The target was a DUF1425 domain-containing protein from a Deltaproteobacteria bacterium.

Target sequence: MRGRARFIVVAGLGILACGSSRLAAAADAVVPREELSQKVVVRDVVVGDDGAVSGVLANTSGHRLREVRLLIRYQWLWRDEFHPGSDSPGTATYYVVPEEIPPGGTASFSYRPEPPLPRRSDGTFQTAVEVAGLLEFSD

Starting antibody Fv, with each chain numbered sequentially: VH: QVQLVQSGAEVKKPGASVKVSCKASGYTFTEETINWVRQAPGQGLEWIGWIDPEDGKTKYNEKFKGRVTMTRDTSISTAYMELSRLRSDDTAVYYCATESPYLPFPLRYWGQGTLVTVSS VL: DIQMTQSPSSLSASVGDRVTITCKASQNINDNLAWFQQKPGKAPKALIYSASQKVSGVPSRFSGSGSGTDFTLTISSLQPEDFATYYCQQRKKGTITFGQGTKLEIK

This is the structural model for those sequences.
Amino acid sequence: MRGRARFIVVAGLGILACGSSRLAAAADAVVPREELSQKVVVRDVVVGDDGAVSGVLANTSGHRLREVRLLIRYQWLWRDEFHPGSDSPGTATYYVVPEEIPPGGTASFSYRPEPPLPRRSDGTFQTAVEVAGLLEFSD
Amino acid sequence: QVQLVQSGAEVKKPGASVKVSCKASGYTFTEETINWVRQAPGQGLEWIGWIDPEDGKTKYNEKFKGRVTMTRDTSISTAYMELSRLRSDDTAVYYCATESPYLPFPLRYWGQGTLVTVSS
Amino acid sequence: DIQMTQSPSSLSASVGDRVTITCKASQNINDNLAWFQQKPGKAPKALIYSASQKVSGVPSRFSGSGSGTDFTLTISSLQPEDFATYYCQQRKKGTITFGQGTKLEIK
Repeated sequence: MRGRARFIVVAGLGILACGSSRLAAAADAVVPREELSQKVVVRDVVVGDDGAVSGVLANTSGHRLREVRLLIRYQWLWRDEFHPGSDSPGTATYYVVPEEIPPGGTASFSYRPEPPLPRRSDGTFQTAVEVAGLLEFSD
Repeated sequence: QVQLVQSGAEVKKPGASVKVSCKASGYTFTEETINWVRQAPGQGLEWIGWIDPEDGKTKYNEKFKGRVTMTRDTSISTAYMELSRLRSDDTAVYYCATESPYLPFPLRYWGQGTLVTVSS
Repeated sequence: DIQMTQSPSSLSASVGDRVTITCKASQNINDNLAWFQQKPGKAPKALIYSASQKVSGVPSRFSGSGSGTDFTLTISSLQPEDFATYYCQQRKKGTITFGQGTKLEIK
């Protein structure tokens, strides 16, 4: 595809990308999470009994989107506040959705943790999915 | 699939003790905590406590502390709840329920319940 | 201890109605709130966890909202199988408290 790509990167919390350049500088610019949520909506998130995550991405940007990058966080919630000698198994990973999403279109995603999440009785995972990056084509 | 099968109904006199069992299958028993919940006739749900089957650690609702003992036998994948010094207001259906390590906070799988009747 | 207060205690409604049930916590529980449905003679069934997340297989007409101390379960269009008793549940620091329940009856 020969379209002009805009790379949107979220580098950290509390940083705002003000009026990001539409050119190569945008690839290096930090983009607020708000701007990503204006372009793609994550909905219908389901976490399976094995920790697999699925859901739907809806393209609301009006442009073709590619390489939508999801940040999947598996936060460990301890059952008891007192847990000496135990380390949190919490983790996070990126998953790049392989499909291109046309304007107004949707794509399903499915991710299975590798390696499998540990199964422990001293807590539970709280799973969150957020958009961490994408390529937008103004063509 | 995950299944919790409880022992049968019991009739007890005030002052006695009751021990309800909960046999688990369809998952690795030591990987999910077992909660006990009761429901008096026509009333709401009341949490009694949980047991961690890996190490036997327990946490009890303060209302029951001193009268409840939760144990488990990992060799037969079975949890137990014993309530002592029974009184008439302990008449209830007693449930066991497990917590999933992958979904926070819902008691996902429940036993069928055990009716305990305490009457003079 | 955290107290959970549901409103209303009971309510009558017709098939097709929109129903709202509320749950108030005596202190901030963030989003650590679950909703359960219970039919007579049956064990409770989980509907919602983390205040607004649907358990797999729960119909789309069920939704949860809220955070902190005020939470709502909404059934957008009642079906005959929805007449039951509904409970909220909090879990904070290893302890569990249920609301007293809301009985939803056929008008």

Nothing here was measured; every structure and every effect on binding came from computation.

## Design 1

We began with heavy-chain T30->V, D52->H, Y102->L and R108->L. T30 and D52 had hydrogen-bonded to target S121, and R108 had formed a salt bridge with target D49. Y102, in CDR-H3, had lain against target D49, D50, G51, L117, R119 and F125, hydrogen-bonding to the L117 backbone.

Predicted binding was far weaker than for the starting antibody, and no reliable pose emerged. Losing a broad ring and a salt bridge together was probably too costly.

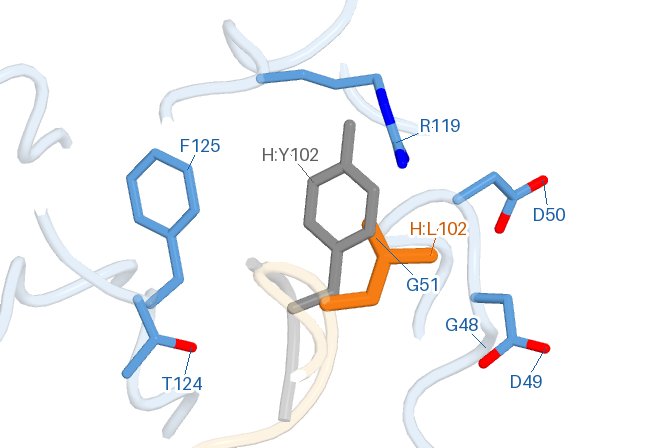
Heavy-chain Y102->L is overlaid on the earlier pose near target D49, R119 and F125, with the old side chain gray, the new one orange and the target blue. Only one of the repeated predictions is pictured each time, with dashes for its possible hydrogen bonds; the text goes by what most predictions agree on, which may be fewer bonds.

## Design 2

Next came heavy-chain E32->Q, E54->D and Y102->F, with light-chain I96->L. E32 had paired with target R119, E54 had grazed target S121, Y102 had held its broad patch, and I96 had lacked a lasting contact.

The set was predicted to stabilize the complex and became the incumbent. F102 kept all the packing, suggesting that the ring mattered more than the hydroxyl. Yet heavy-chain positions 31 and 32 both lost salt bridges to target R119, so the contacts did not explain the gain.

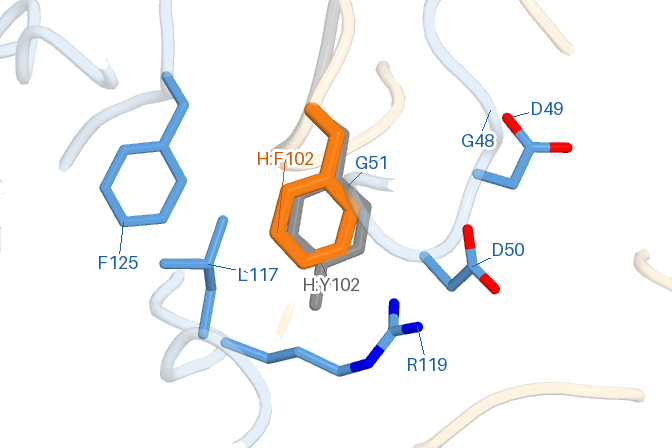
Heavy-chain Y102->F is shown among target D49, D50, G51, L117, R119 and F125.

## Design 3

This design combined heavy-chain S100->K, F102->V and Y109->W with light-chain R91->F. Besides the F102 patch, these positions had supplied hydrogen bonds from the S100 backbone to target T124 and from Y109 to target D49. R91 had sat near the like-charged target R79.

Against the incumbent, predicted binding was much weaker, with no dependable pose. Valine probably could not cover the ring's surface, though any of the changes might have contributed.

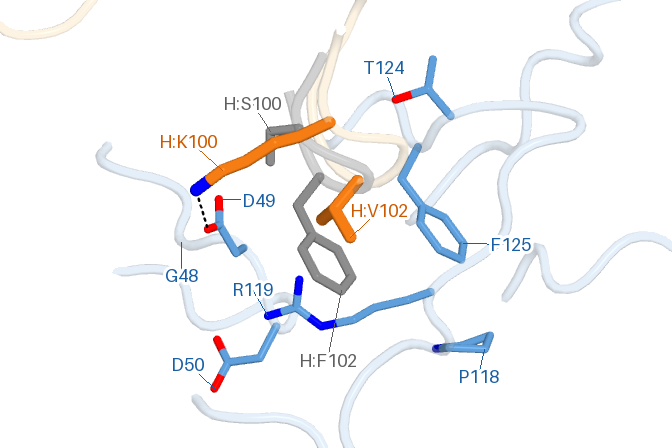
Heavy-chain F102->V and S100->K appear near target D49, R119, T124 and F125.

## Design 4

Here the changes were heavy-chain T33->V and light-chain K93->G. T33, in CDR-H1, had packed against target R79 and hydrogen-bonded to it and to the target S121 backbone. K93 had rested on target E81.

Predicted binding was stronger, and both changes were carried forward. V33 kept only the R79 packing, G93 made no lasting contact, and heavy-chain P101 gained packing against target R119. Valine, shaped like threonine but nonpolar, may have suited the arginine's hydrocarbon stem, although neither change was tried alone.

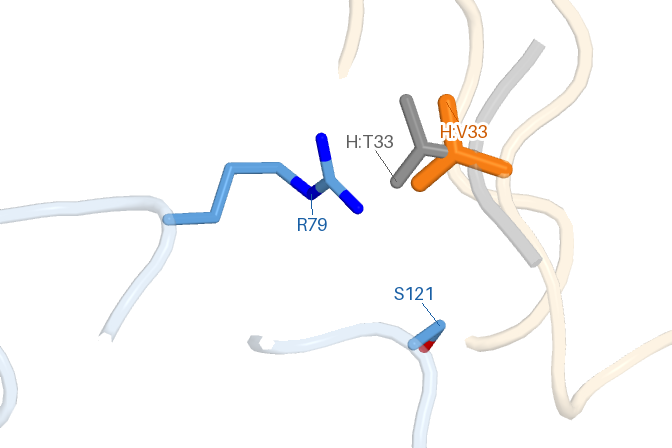
Heavy-chain T33->V is shown beside target R79 and S121.

## Design 5

Heavy-chain T30->R and D52->T replaced two hydrogen-bond partners of target S121, the first of which had used its backbone.

The pair was predicted to destabilize the complex. R30 merely brushed S121 and T52 packed against it without bonding. Heavy-chain E31 lost its backbone bond there too, while regaining its salt bridge to target R119. That bridge apparently could not repay the lost bonds.

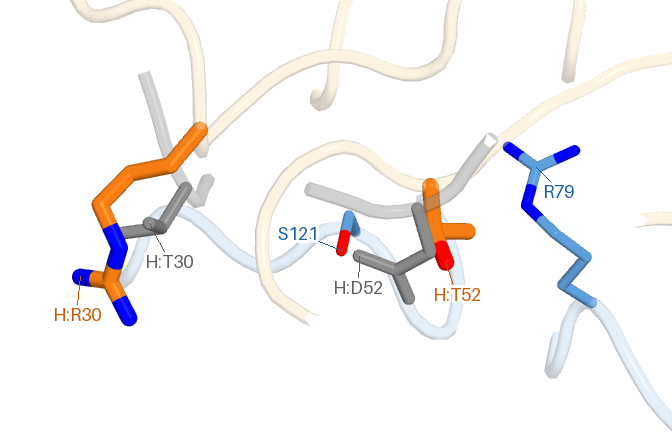
Heavy-chain D52->T and T30->R are drawn with target R79 and S121.

## Design 6

Heavy-chain E31->F, W50->Y and L103->S came with light-chain S50->T. E31 had contacted target R119 and S121, W50 had packed against target R79, and L103 had covered target V47 while its backbone bonded to target T124. S50 had skimmed target Q126.

Predicted binding fell far below the incumbent's, and the pose was unresolved. Shrinking two hydrophobic contacts at once was a plausible cause.

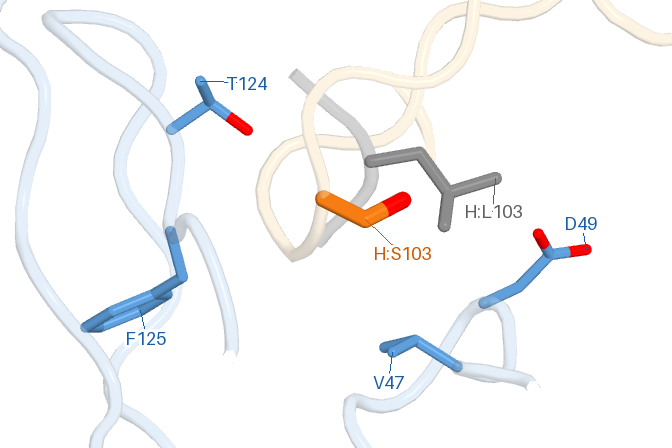
Heavy-chain L103->S appears near target V47, D49, T124 and F125.

## Design 7

We then had heavy-chain Q32->F, V33->G and S100->N, plus light-chain Q53->S. V33 had leaned on target R79, and the S100 backbone had bonded to target T124. Q32 had only grazed target R119 and S121, as Q53 had target V45.

These were predicted to destabilize the complex greatly, leaving no trustworthy pose. Glycine may have left a gap beside R79, or the larger residues may have crowded the interface.

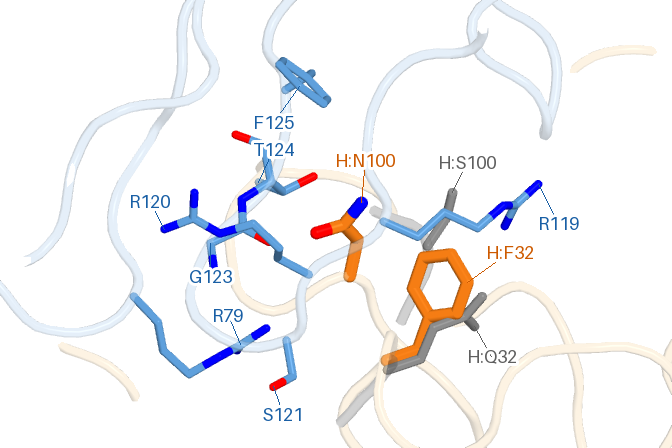
Heavy-chain S100->N and Q32->F are overlaid on the earlier pose near target R119, S121 and T124.

## Design 8

Heavy-chain D54->S and light-chain Q53->L altered residues with only glancing contacts, to target S121 and V45 respectively.

Predicted binding was weaker. S54 gained a hydrogen bond to S121, while L53 had no lasting partner. The contacts gave no clear explanation, but an added hydrogen bond was no guarantee of improvement.

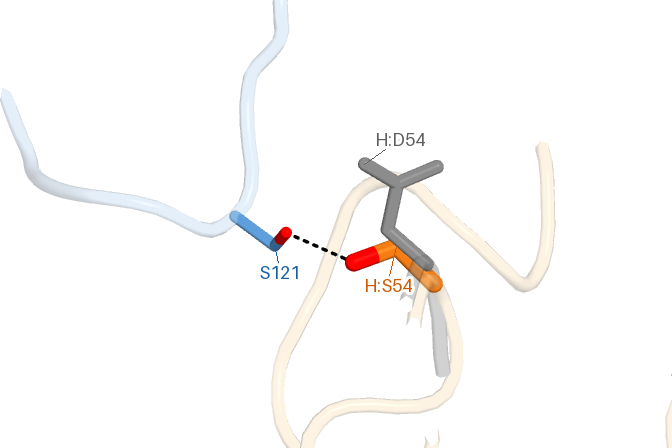
Heavy-chain D54->S is shown beside target S121.

## Design 9

In heavy-chain V33->I and P104->V, the old residues had packed against target R79 and L77 respectively.

The result was much weaker predicted binding and no settled pose. Proline may have held CDR-H3 in shape, or isoleucine may have been too bulky beside R79.

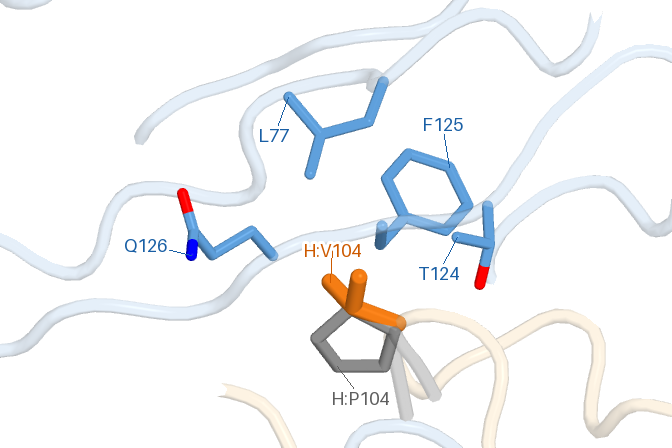
Heavy-chain P104->V appears with target L77, T124, F125 and Q126.

## Design 10

Heavy-chain K57->P replaced the salt-bridge partner of target D80, and heavy-chain L103->R replaced the leucine contacting target V47 and T124.

Together they were predicted to destabilize the complex severely, and no pose was credible. Proline could not pair with an aspartate, and arginine, like serine earlier, probably suited the nonpolar V47 poorly.

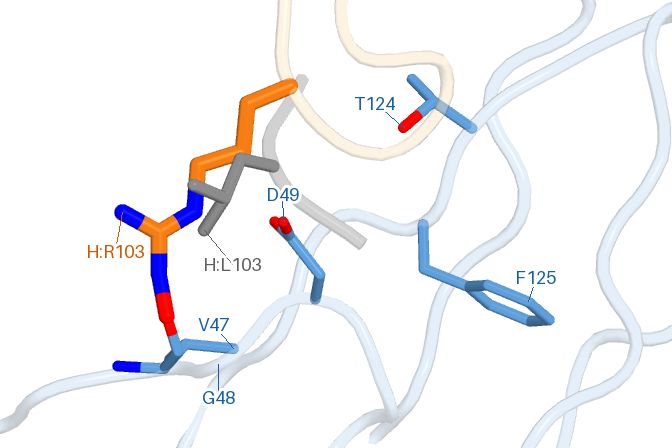
Heavy-chain L103->R is drawn near target V47, D49 and T124.

## Design 11

Heavy-chain P106->L and L107->I changed two CDR-H3 residues that had no persistent contact with the target.

Predicted binding was stronger, making this the new incumbent. Neither new residue engaged the target, but the backbone hydrogen bonding to target T124 moved from heavy-chain S100, P101 and L103 to F105. The benefit was probably indirect, through the way the loop sat.

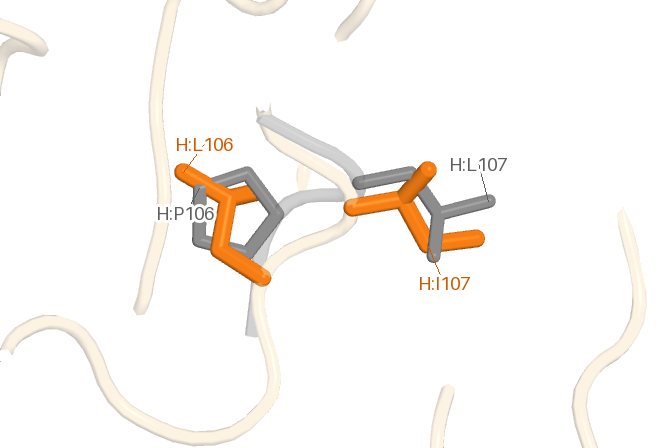
Heavy-chain P106->L and L107->I are shown, with no target residue near enough to draw.

## Design 12

Heavy-chain V33->E and W50->V replaced two residues that had packed against target R79.

This pair was predicted to destabilize the complex. E33 kept the packing and added a salt bridge, but V50 fell out of contact. Heavy-chain F105 also left R79, and heavy-chain K57 lost its bridge to target D80. Enclosing the arginine with aromatic rings seemed worth more than another opposite charge.

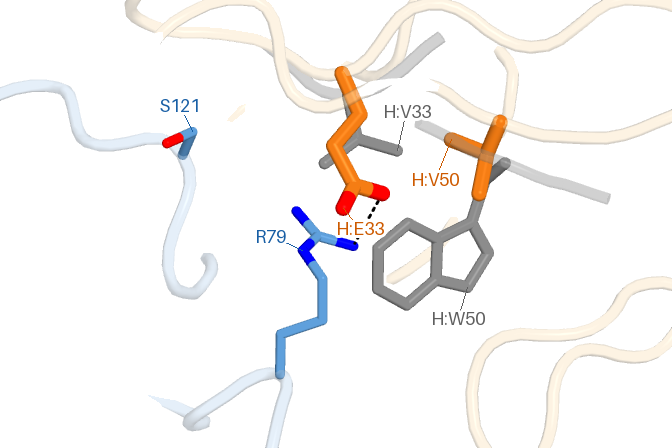
Heavy-chain V33->E and W50->V appear beside target R79 and S121.

## Design 13

Heavy-chain D52->H, P101->I and F102->V were joined by light-chain K54->Y. D52 had bonded to target S121, P101 had made a backbone hydrogen bond with target F125, and F102 had filled its patch. K54 had brushed target V46.

Predicted binding was far weaker, and the antibody adopted a different pose. H52 only packed against S121, V102 reached just target G48, and I101 and Y54 had no stable partners. This again suggested that the ring at 102 anchored the loop.

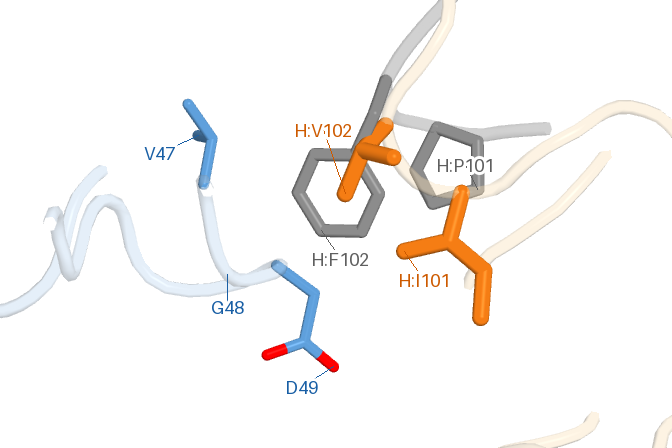
Heavy-chain F102->V and P101->I are shown near target V47, G48 and D49, with the old binder overlaid on the new pose.

## Design 14

The changes were heavy-chain V33->E, D52->N, F105->L and Y109->R. V33 had contacted target R79, D52 target S121, and Y109 target D49. F105 had spread across target L77, R79, G123 and T124, bonding to T124 through its backbone.

A large destabilization of the complex was predicted. E33 and R109 formed salt bridges with R79 and D49, and N52 kept the S121 bond, but L105 only grazed T124. The lost aromatic packing probably outweighed both new bridges.

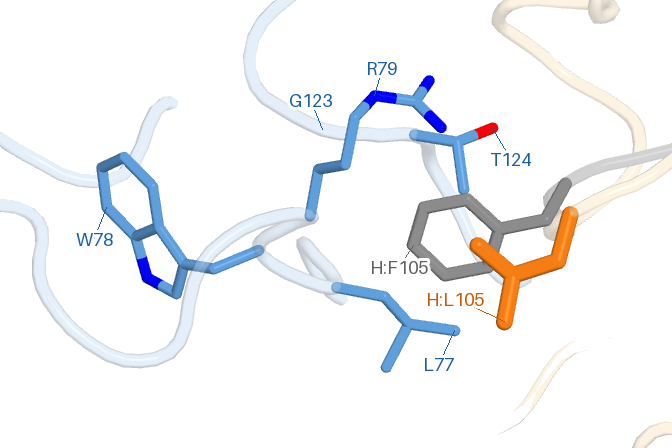
Heavy-chain F105->L is drawn with target L77, R79, G123 and T124.

## Design 15

Heavy-chain S100->D, P101->L and F105->M accompanied light-chain S56->E. S100 had lightly touched target D49 and T124, and S56 target V46 and V47. P101 had bonded to the target F125 backbone, and F105 had covered its patch.

Predicted binding was much weaker, and the pose shifted. M105 kept the packing without the T124 bond, L101 just brushed target R119, and D100 and E56 lost contact. Heavy-chain F102 slipped off target D50 and G51. Repulsion between D100 and target D49 may have helped displace the loop.

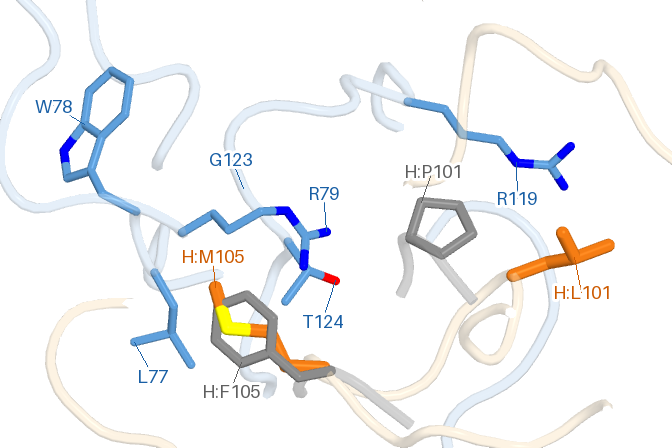
Heavy-chain F105->M and P101->L appear near target L77, R79, R119 and T124.

## Design 16

Heavy-chain P101->S and Y109->F altered the backbone partner of target F125 and a tyrosine that had both packed against and hydrogen-bonded to target D49.

Predicted binding was essentially unchanged, so the incumbent stayed. S101 kept the F125 bond and added contacts with target R119 and T124. F109 kept only the packing, while heavy-chain F102 lost D49 and F105 lost its T124 bond. Gains and losses may have cancelled.

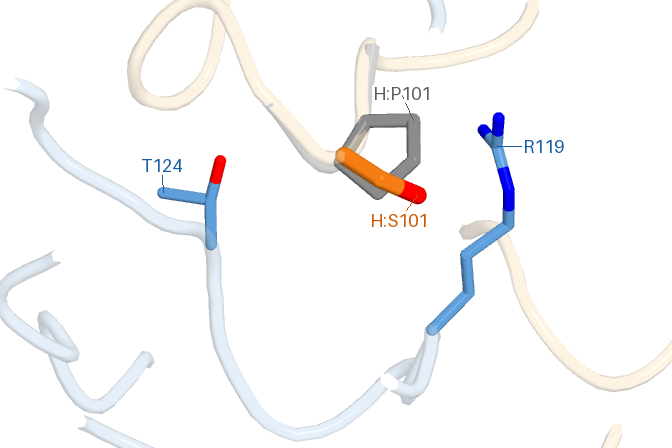
Heavy-chain P101->S is shown with target R119 and T124.

## Design 17

Heavy-chain K57->S and R108->H replaced the salt-bridge partners of target D80 and D49, while heavy-chain F102->L and F105->V replaced the two broadly packed CDR-H3 rings.

The combination was predicted to destabilize the complex heavily, with no convincing pose. Too many supports had probably gone at once to single one out.

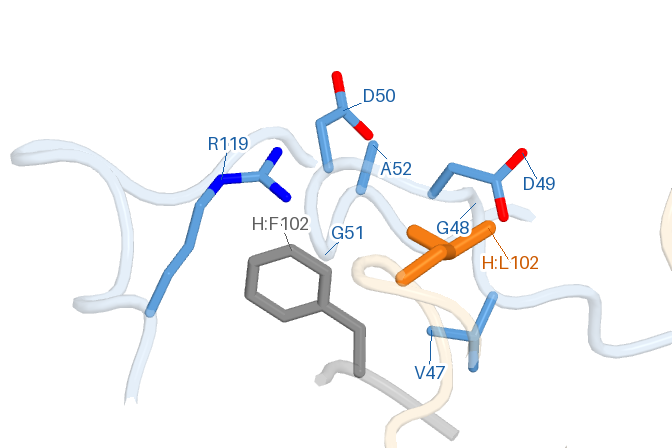
Heavy-chain F102->L is overlaid on the earlier pose near target D49, D50, G51 and R119.

## What the predictions favored

Design 11 was the overall best, with a confidently modelled interface and far stronger predicted binding than the start. It carried heavy-chain E32->Q, T33->V, E54->D, Y102->F, P106->L and L107->I, and light-chain K93->G and I96->L.

Its sequence: VH: QVQLVQSGAEVKKPGASVKVSCKASGYTFTEQVINWVRQAPGQGLEWIGWIDPDDGKTKYNEKFKGRVTMTRDTSISTAYMELSRLRSDDTAVYYCATESPFLPFLIRYWGQGTLVTVSS VL: DIQMTQSPSSLSASVGDRVTITCKASQNINDNLAWFQQKPGKAPKALIYSASQKVSGVPSRFSGSGSGTDFTLTISSLQPEDFATYYCQQRKGGTLTFGQGTKLEIK

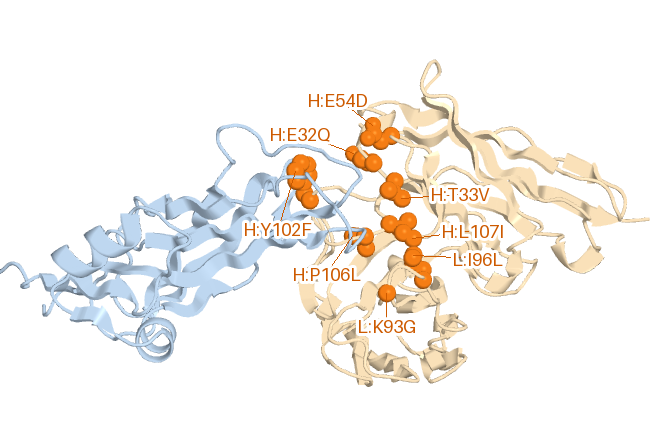
The final complex is shown with the target pale blue, the binder pale orange and the side chains that differ from the start as orange spheres.

Most changes came in groups, so these lessons were inferences. The predictions favored aromatic rings at heavy-chain 102, against target D49 to G51, L117, R119 and F125, and at heavy-chain 105, across target L77, R79, G123 and T124. Between them, hydrophobic L103 and rigid P104 covered target V47, L77 and Q126, while position 101 accepted proline or serine and bonded to the F125 backbone.

Target R79 seemed to want enclosure by heavy-chain V33, W50 and F105, with E99 as its countercharge. Heavy-chain K57 and R108 supplied positive charges for target D80 and D49, and E31 and D52 supplied hydrogen bonds to target S121.

The things to avoid were shrinking the rings, making heavy-chain 103 polar, enlarging heavy-chain 100, and trading broad packing for extra salt bridges.